# Shaping a nanobody against a DUF3127 domain-containing protein

The starting design is a nanobody that rests its three CDR loops and part of its framework against a short helix and neighbouring loops of the target, a DUF3127 domain-containing protein.

Target sequence: MKNKITITGKISAILEKEYQGTKTTQVQFLMESDSKGIEVIKVKITKDEDKLKLFKDAIVSIPVSIVAVNGNLYYSQSDYMSVSNHTNKDTQK

Starting nanobody: QVQLVESGGGVVQPGRSLRLSCAASGFTFSSYIMGWYRQAPGKQRELVARISSDGSQTNYADSVKGRFTISRDNSKNTMYLQMNSLKPEDTAVYYCAAAGTSGTYDSNSYWGQGTQVTVSS

Folding the sequences together gives this model.
């Protein structure tokens, strides 16, 4: 069974990691709820072309698959993302 | 037909500057995010800088912050990368890239053919 899961939200951080010459890109979202407080949702970016779209505070929708590593859930990009390019404030002065 | 054509690459000594240009045609330039990728031999392609469709937001890889400046002129369908204080680790083929901004997964990222930048003493 294939369930399409999409993470939609505002990018709060973009991290570059390197291991043995291989760079990976991770985007982070802050998700806030009254019952759980603030959680960080981490998404590994796998489509090199979509790295161009990554701006802090950009609103994006990323199709993902779920990977469990050492008891933690990680989201990995499973298809190309979409970007809402109509944010009113994409940078602070 | 979409075309992205890079120019301005070359061989320079460390500490010098180059300015890359990317001339675009075949799409509505002002509706696209633009950026520069680079690929050194034996390494994965990496994003160097990107600029929003209206030019109001820019982002840089940490390795180039403070040295490189991306810009665009939507009236000329051209994007630029000003590269100052060049280092040997900036040696790579530099590619212009474009991605659509609204309403799409755009599975067709557009790429140029690349321009070589070599920084050596």
């Amino acid at each position: 069974m294939k369930n399409k899961i999409t993470i939609t939200g505002k990018i709060s951080a973009i991290l570059e990691k390197e291991y043995q010459g291989t760079k990976t890109t991770q985007v982070q979202f802050l998700m806030e709820s009254d019952s759980k407080g603030i959680e960080v949702i981490k998404v590994k970016i796998t489509k090199d072309e979509d790295k161009l779209k990554l701006f802090k505070d950009a609103i994006v929708s990323i199709p993902v698959s779920i990977v469990a590593v050492n008891g933690n859930l990680y989201y990995s990009q499973s298809d190309y993302m979409s970007v809402s390019n109509h944010t009113n404030k994409d940078t602070q002065k | 037909q979409v075309q992205l054509v890079e120019s301005g690459g070359g061989v320079v000594q460390p500490g010098r500057s180059l300015r890359l240009s990317c001339a675009a045609s075949g799409f509505t330039f002002s509706s696209y995010i633009m950026g520069w990728y680079r690929q050194a031999p034996g390494k994965q392609r990496e994003l160097v800088a990107r600029i929003s469709s209206d030019g109001s937001q820019t982002n840089y890889a940490d390795s180039v912050k403070g040295r490189f400046t991306i810009s665009r002129d939507n009236s000329k369908n051209t994007m630029y990368l000003q590269m100052n204080s060049l280092k040997p680790e900036d040696t790579a083929v530099y590619y212009c890239a474009a991605a659509g901004t609204s309403g799409t997964y755009d599975s067709n990222s557009y790429w140029g053919q690349g321009t070589q930048v070599t920084v050596s003493s």

Numbering is sequential along each chain and follows no antibody scheme. Target L52 lies at the centre, surrounded by binder I33, Y37, L47, R50 and A99. Binder I33, R50, Q57 and N59 cover target F55, while binder S109 and W111 meet target E49. All structures and binding effects here come from prediction, with no laboratory measurement behind them. Each candidate makes one or more swaps in the parent sequence, the best nanobody so far.

1. What does I33→K + S109→D do? It is predicted to diminish binding sharply. Binder I33 lies against target L52 and F55, and binder S109 against target E49, but the candidate has no reliable pose. A charge beside hydrophobic side chains and an acid beside another acid are both plausible causes.

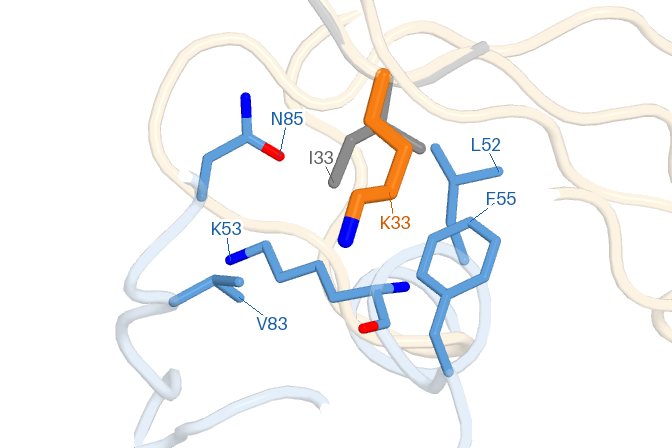
I33→K is overlaid on the parent pose near target L52 and F55, with the old side chain gray, the new one orange and target residues blue. Throughout, dashed lines are the polar contacts of just the one model drawn; the text counts only contacts that most of the models share.

2. How does T58→I + A98→M fare? The calculation strongly disfavors it. Binder T58 only grazes target F55, as binder A98 does target L52, and the new complex cannot be placed with confidence. Methionine may need more room than the base of CDR3 offers, though either swap could be responsible.

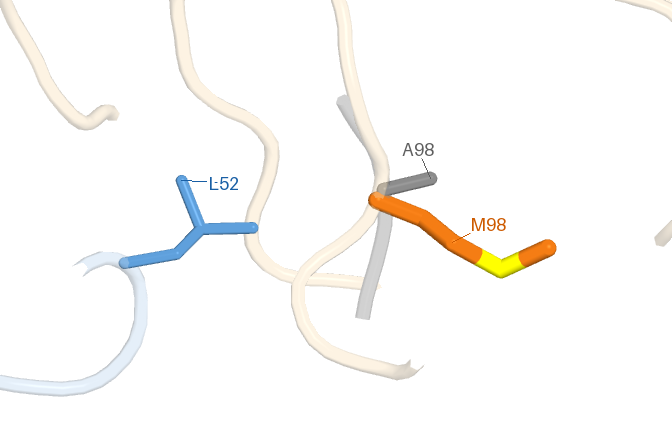
A98→M is laid onto the parent pose beside target L52.

3. What about S56→G + Q57→Y + A99→P? This candidate is far less likely to bind, by the model. Binder S56 has no steady partner, but Q57 leans on target F55, and binder A99 on target L52 and K53. No dependable pose emerges. Glycine loosens a backbone and proline restricts it, so altered loop shapes may contribute.

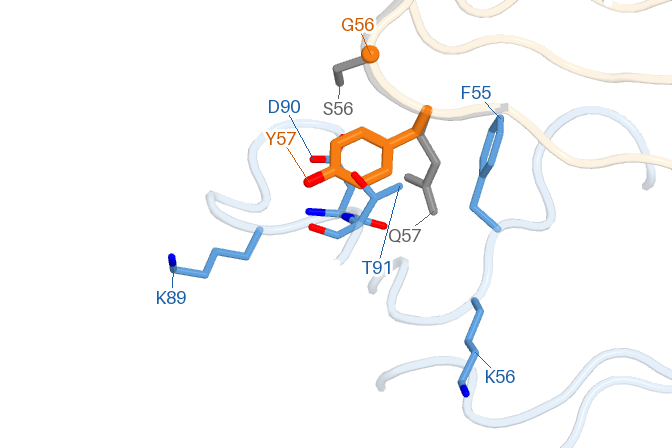
Q57→Y and S56→G appear on the parent pose near target F55, K56 and D90.

4. What happens with Q57→Y + S109→E? The pair is predicted to destabilize the complex severely. It alters the binder's contacts with target F55 and E49, and leaves the pose uncertain. Two disfavored candidates now put an acid beside target E49, which suggests repulsion, but two also share the tyrosine.

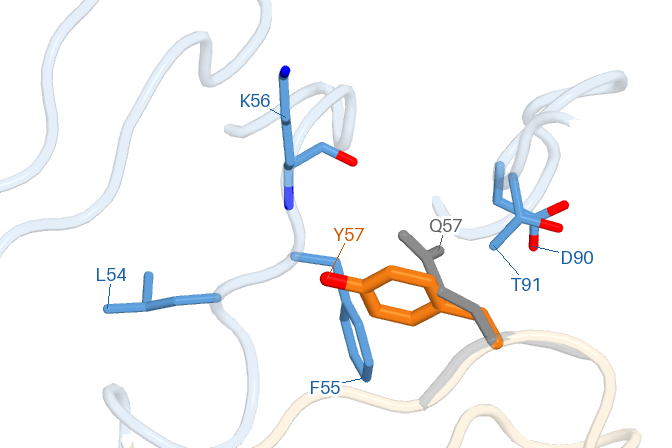
Q57→Y is superimposed on the parent pose by target L54, F55 and K56.

5. Where does G35→W + S53→Q lead? It is predicted to be deleterious. Binder G35 sits just within reach of target L52, while binder S53 makes no lasting contact. The model settles on no clear arrangement, perhaps because tryptophan fills space that the target helix needs.

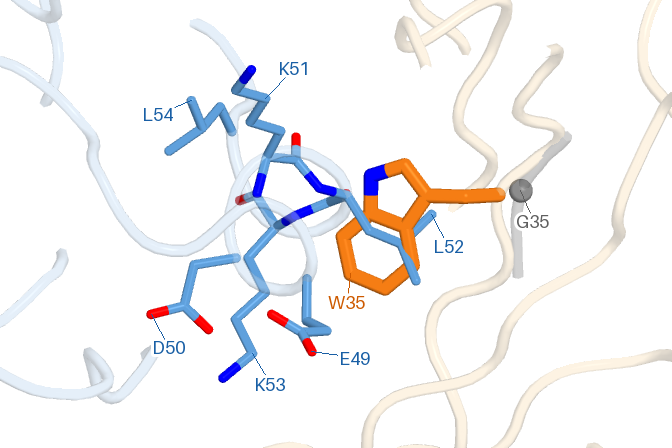
G35→W is placed on the parent pose alongside target E49 through L54.

6. What does R50→K do by itself? It is predicted to boost binding greatly. In CDR2, the arginine hydrogen-bonds to the backbone of target L54. Lysine keeps that bond, adds one to the backbone of target K51, and still rests against target L52 and F55. Its compact charged tip probably fits these backbone oxygens better than arginine's broad one. This candidate becomes the parent sequence.

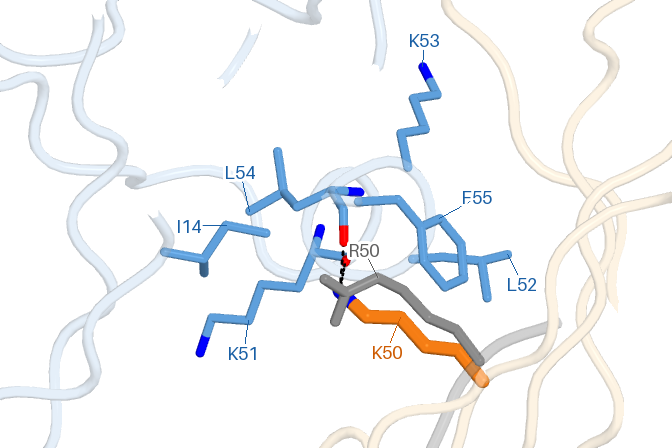
R50→K is shown with target K51, L52, L54 and F55.

7. How does the model judge T58→V? The swap is predicted to be neutral. Valine resembles threonine without the hydroxyl, and both merely brush target F55, so that hydroxyl seems to matter little. The parent sequence keeps threonine.

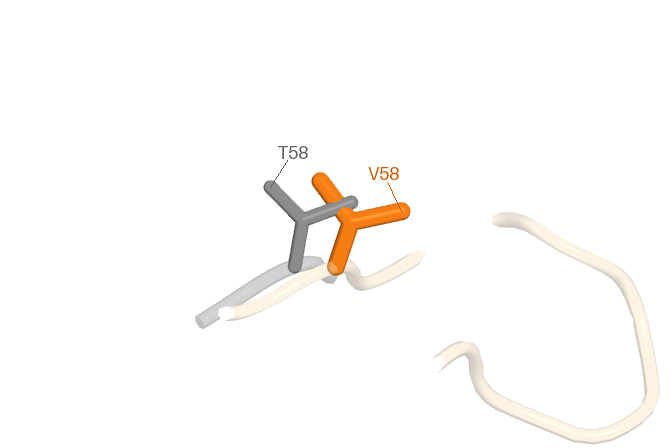
T58→V is shown with no target residue near enough to draw.

8. And G100→R? Predicted binding stays about the same, and the swap is not kept. The CDR3 glycine skims target V83, whereas arginine finds no steady partner, which suggests that its charge goes unused.

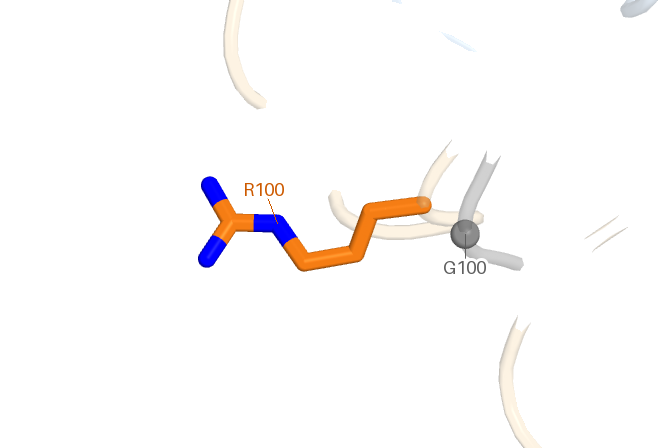
G100→R appears with no target residue in drawing range.

9. What comes of S30→G + G35→A + S53→D? The trio is heavily disfavored by the calculation. Binder S30 has no regular contact, and binder G35 and S53 only graze target L52 and N88, respectively. Without a trustworthy new pose the cause is unclear, although a side chain at binder position 35 again accompanies a loss.

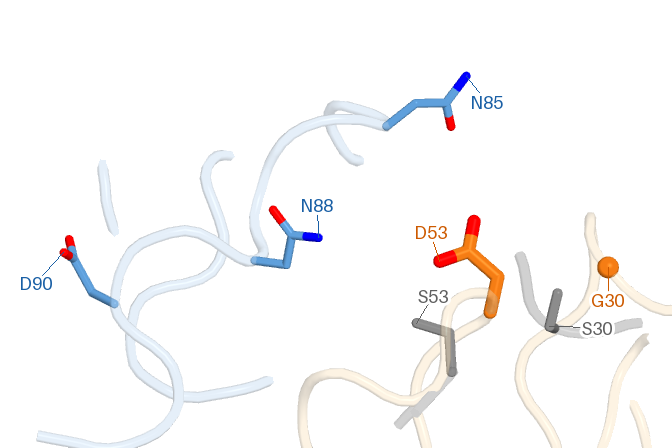
S53→D and S30→G are shown with target N85, N88 and D90.

10. What is the effect of A97→M + G103→N? It is predicted to diminish binding. Alanine scarcely reaches target L52, while methionine presses against target E49 and L52. Binder position 103 stays out of steady contact, and binder S102 gains a backbone hydrogen bond with target V83. These added contacts do not explain the loss.

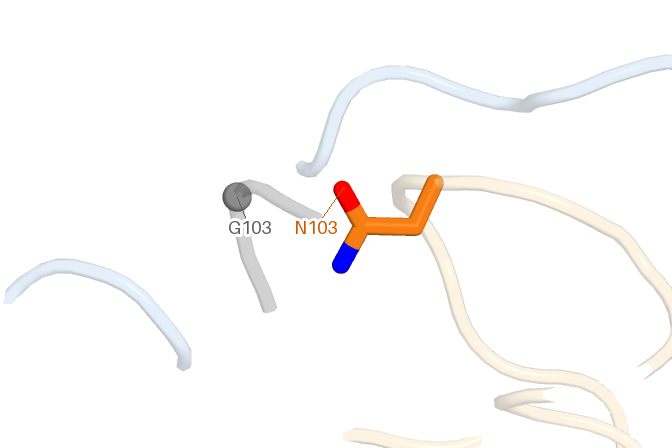
G103→N is shown with the old binder laid onto the new pose and no target residue close enough to draw.

11. Does Y105→F change anything? It is predicted to destabilize the complex greatly. The CDR3 tyrosine rests on target S82, and removing just its hydroxyl leaves no convincing pose. A polar tip may be useful here, but that contact alone does not account for so large an effect.

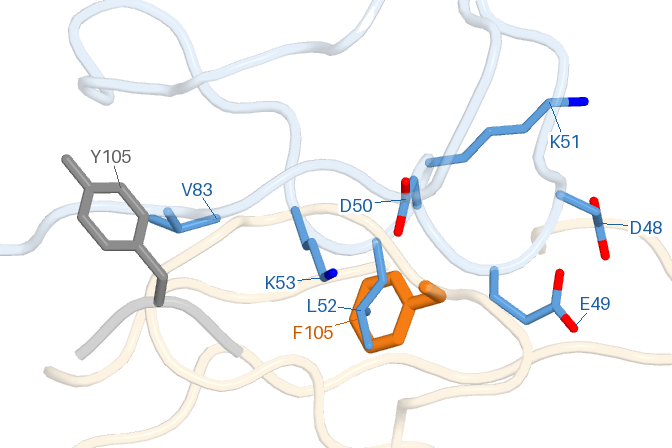
Y105→F is overlaid on the parent pose with target D48 through K53 and V83.

12. How does S109→A turn out? The calculation is essentially indifferent. Serine touches target E49 only lightly in the current parent sequence. Alanine sits more fully against it, and binder W111 gains a hydrogen bond to the same glutamate. The serine hydroxyl looks dispensable, but the swap is not carried forward.

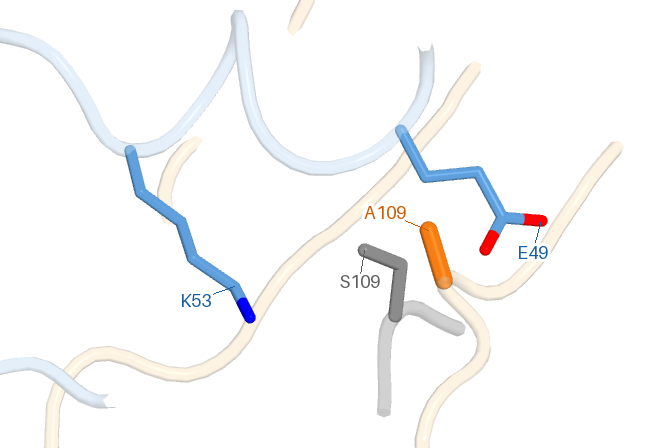
S109→A is shown beside target E49 and K53.

13. What follows from Y105→R + S109→T? Together they are predicted to stabilize the complex, and both enter the parent sequence. The pose shifts, with binder position 105 moving from target S82 to Y80, and the threonine both touching and hydrogen-bonding to target E49. Binder N108 also bonds to that glutamate, while binder T101 pairs backbones with target V83 and meets target N85. Arginine suits an aromatic neighbour and a hydroxyl suits a carboxylate, so either swap could contribute.

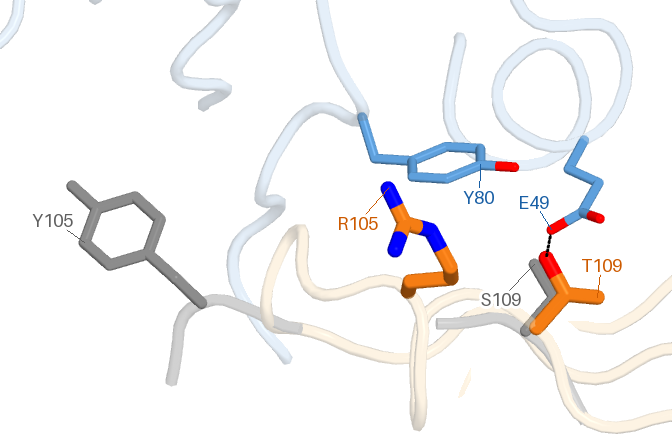
Y105→R and S109→T appear with target Y80 and E49, the old binder laid onto the new pose.

14. Where does S102→N leave things? Binding is predicted to hold roughly level, so serine stays. Its faint contacts with target K53, M81 and S82 give way to asparagine lying against target S84. In the shifted pose, the backbone of binder S107 bonds to target K53, but binder T101 loses its new contacts and binder R45 loses a salt bridge to target E49. The gains and losses may cancel.

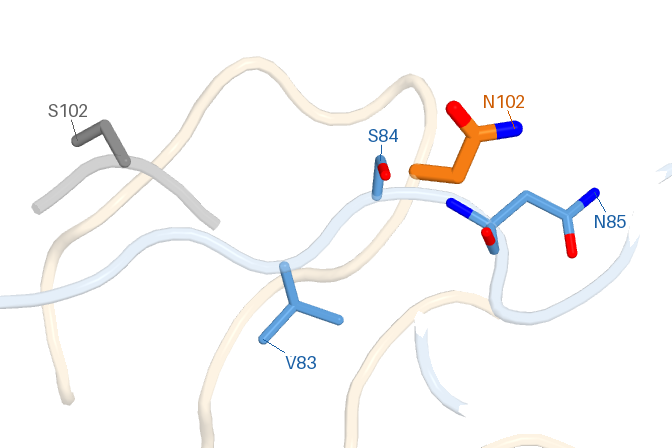
S102→N appears with target V83, S84 and N85, the old binder overlaid on the new pose.

15. What about T58→I + A98→K + N108→L? The combination is predicted to be strongly deleterious. Binder N108 hydrogen-bonds to target E49, D50 and K53 and rests on target Y80, whereas leucine cannot make those side-chain bonds and only brushes the ring. Binder positions 58 and 98 remain marginal contacts as the pose moves and binder T101 lets go of target V83 and N85. The lost polar network is a likely cause, though it is not tested alone.

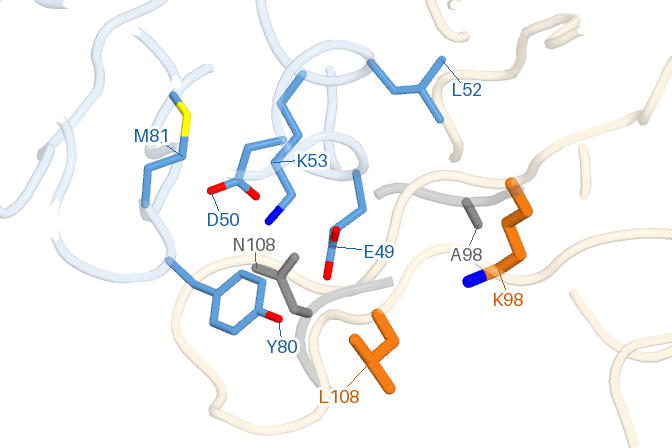
N108→L and A98→K are shown with target E49, D50, L52, K53 and Y80.

16. How does S31→N + G35→V + T101→I perform? By the model, it is much less likely to bind. Binder position 31 still grazes target N85, and isoleucine keeps the backbone bond to target V83 while adding side-chain contact. Valine presses on target L52, but the pose shifts: binder I33 leaves that leucine, and binder Y37 loses its bonds to the backbone of target D48 and E49. The valine may be nudging the helix out of its seat.

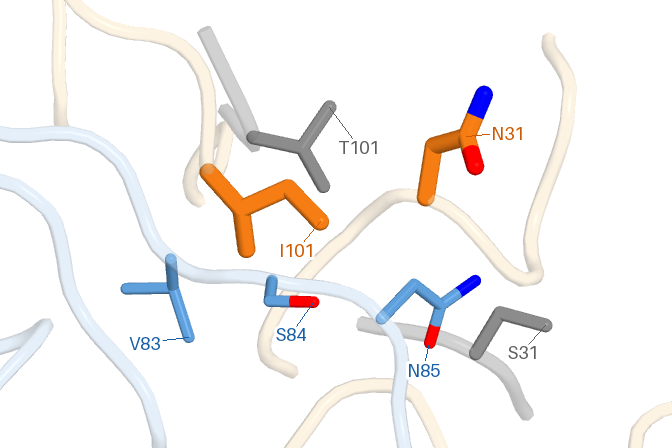
T101→I and S31→N are shown near target V83, S84 and N85.

17. What does K50→S + A97→D bring? The calculation disfavors it. Serine still meets target F55, but trades lysine's bonds to the backbone of target K51 and L54 for one to that of target L52. Aspartate loses alanine's slight touch on that leucine. Binder L47 and N59 gain contacts in the altered pose, while binder Y37 again loses its hydrogen bonds. Serine may be too short to stand in for lysine, though the added acid could also matter.

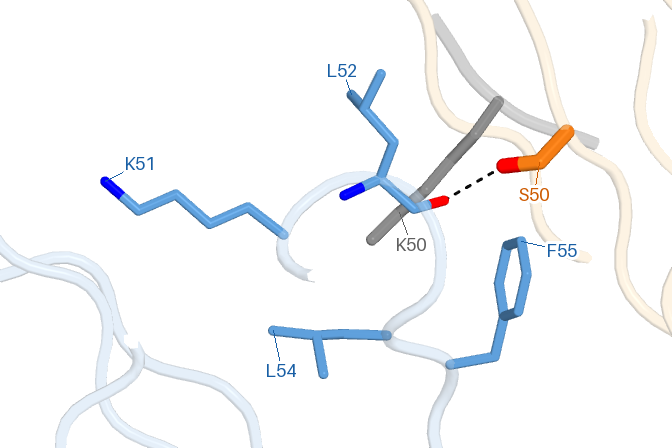
K50→S is shown among target K51, L52, L54 and F55.

18. What happens with I33→M + M34→L + A97→Q? The set is predicted to be neutral and is not adopted. Binder position 33 keeps target F55 and exchanges target L52 for K53 and V83, while binder position 34 stays peripheral. Glutamine reaches further than alanine, lying against target L52 and bonding to the backbone of target E49. Contacts lost by binder Y37 and R45 may offset those gains.

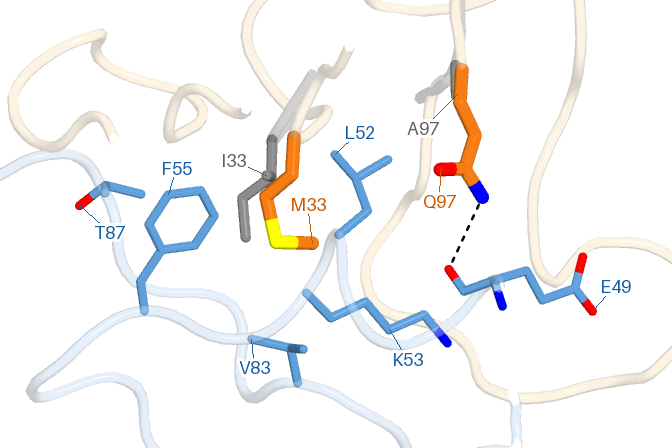
I33→M and A97→Q are shown with target E49, L52, K53, F55 and V83.

19. How does I33→S + S56→D + G103→Q fare? It is predicted to be beneficial and becomes the parent sequence. Where isoleucine lies against target L52, serine hydrogen-bonds to its backbone, still touching target F55. Neither binder D56 nor Q103 has a steady partner. As the pose shifts, binder T101 releases target V83 and N85, and binder S107 engages target K53, S82 and V83. The new bond and the rearranged CDR3 are both plausible contributors.

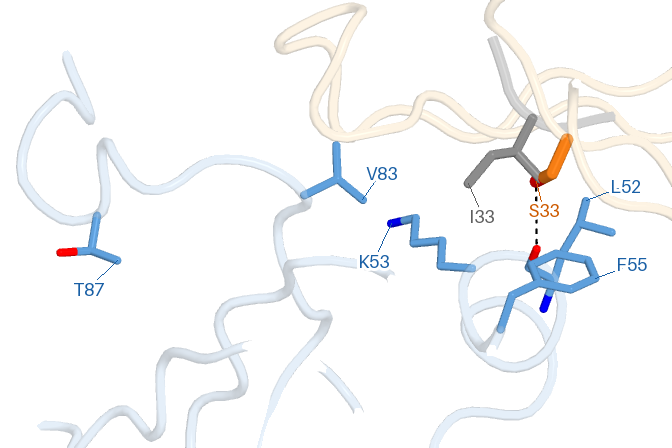
I33→S is shown with target L52, K53, F55 and V83.

The best design overall is candidate 19, which is predicted to bind far better than the start and has a confidently modelled interface. It carries I33→S + R50→K + S56→D + G103→Q + Y105→R + S109→T.

Final nanobody: QVQLVESGGGVVQPGRSLRLSCAASGFTFSSYSMGWYRQAPGKQRELVAKISSDGDQTNYADSVKGRFTISRDNSKNTMYLQMNSLKPEDTAVYYCAAAGTSQTRDSNTYWGQGTQVTVSS

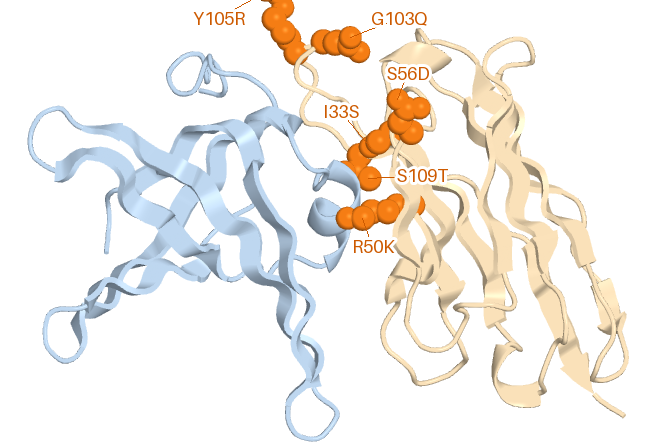
The whole final complex has the target in pale blue, the binder in pale orange and the side chains that differ from the start as orange spheres.

For this target, the predictions favor a binder that surrounds target L52 and F55 while hydrogen-bonding to the exposed backbone around them. Lysine at binder position 50 has the clearest support, since it brings a large predicted gain alone. Binder Y37 bonds to the start of the helix, and binder Q57 covers target F55 and bonds to the backbone of target K56. Binder L47, S52, A99 and W111 complete the seat. Binder position 33 accepts several uncharged side chains, with serine in the best design.

In the binder's CDR3, the predictions favor a small, uncharged residue at 109, facing target E49, and do best with threonine there alongside arginine at 105. Binder S107 links the target helix to the loop around target V83, and binder N108 appears worth keeping polar.

The predictions argue against phenylalanine at binder position 105. Less firmly, because these swaps come with others, they also argue against an acid at 109, lysine at 33, tyrosine at 57, long side chains at 98 and anything larger than glycine at 35. Extra contact is no guarantee of better predicted binding, especially when it comes at the cost of the binder's hydrogen bonds to the target helix.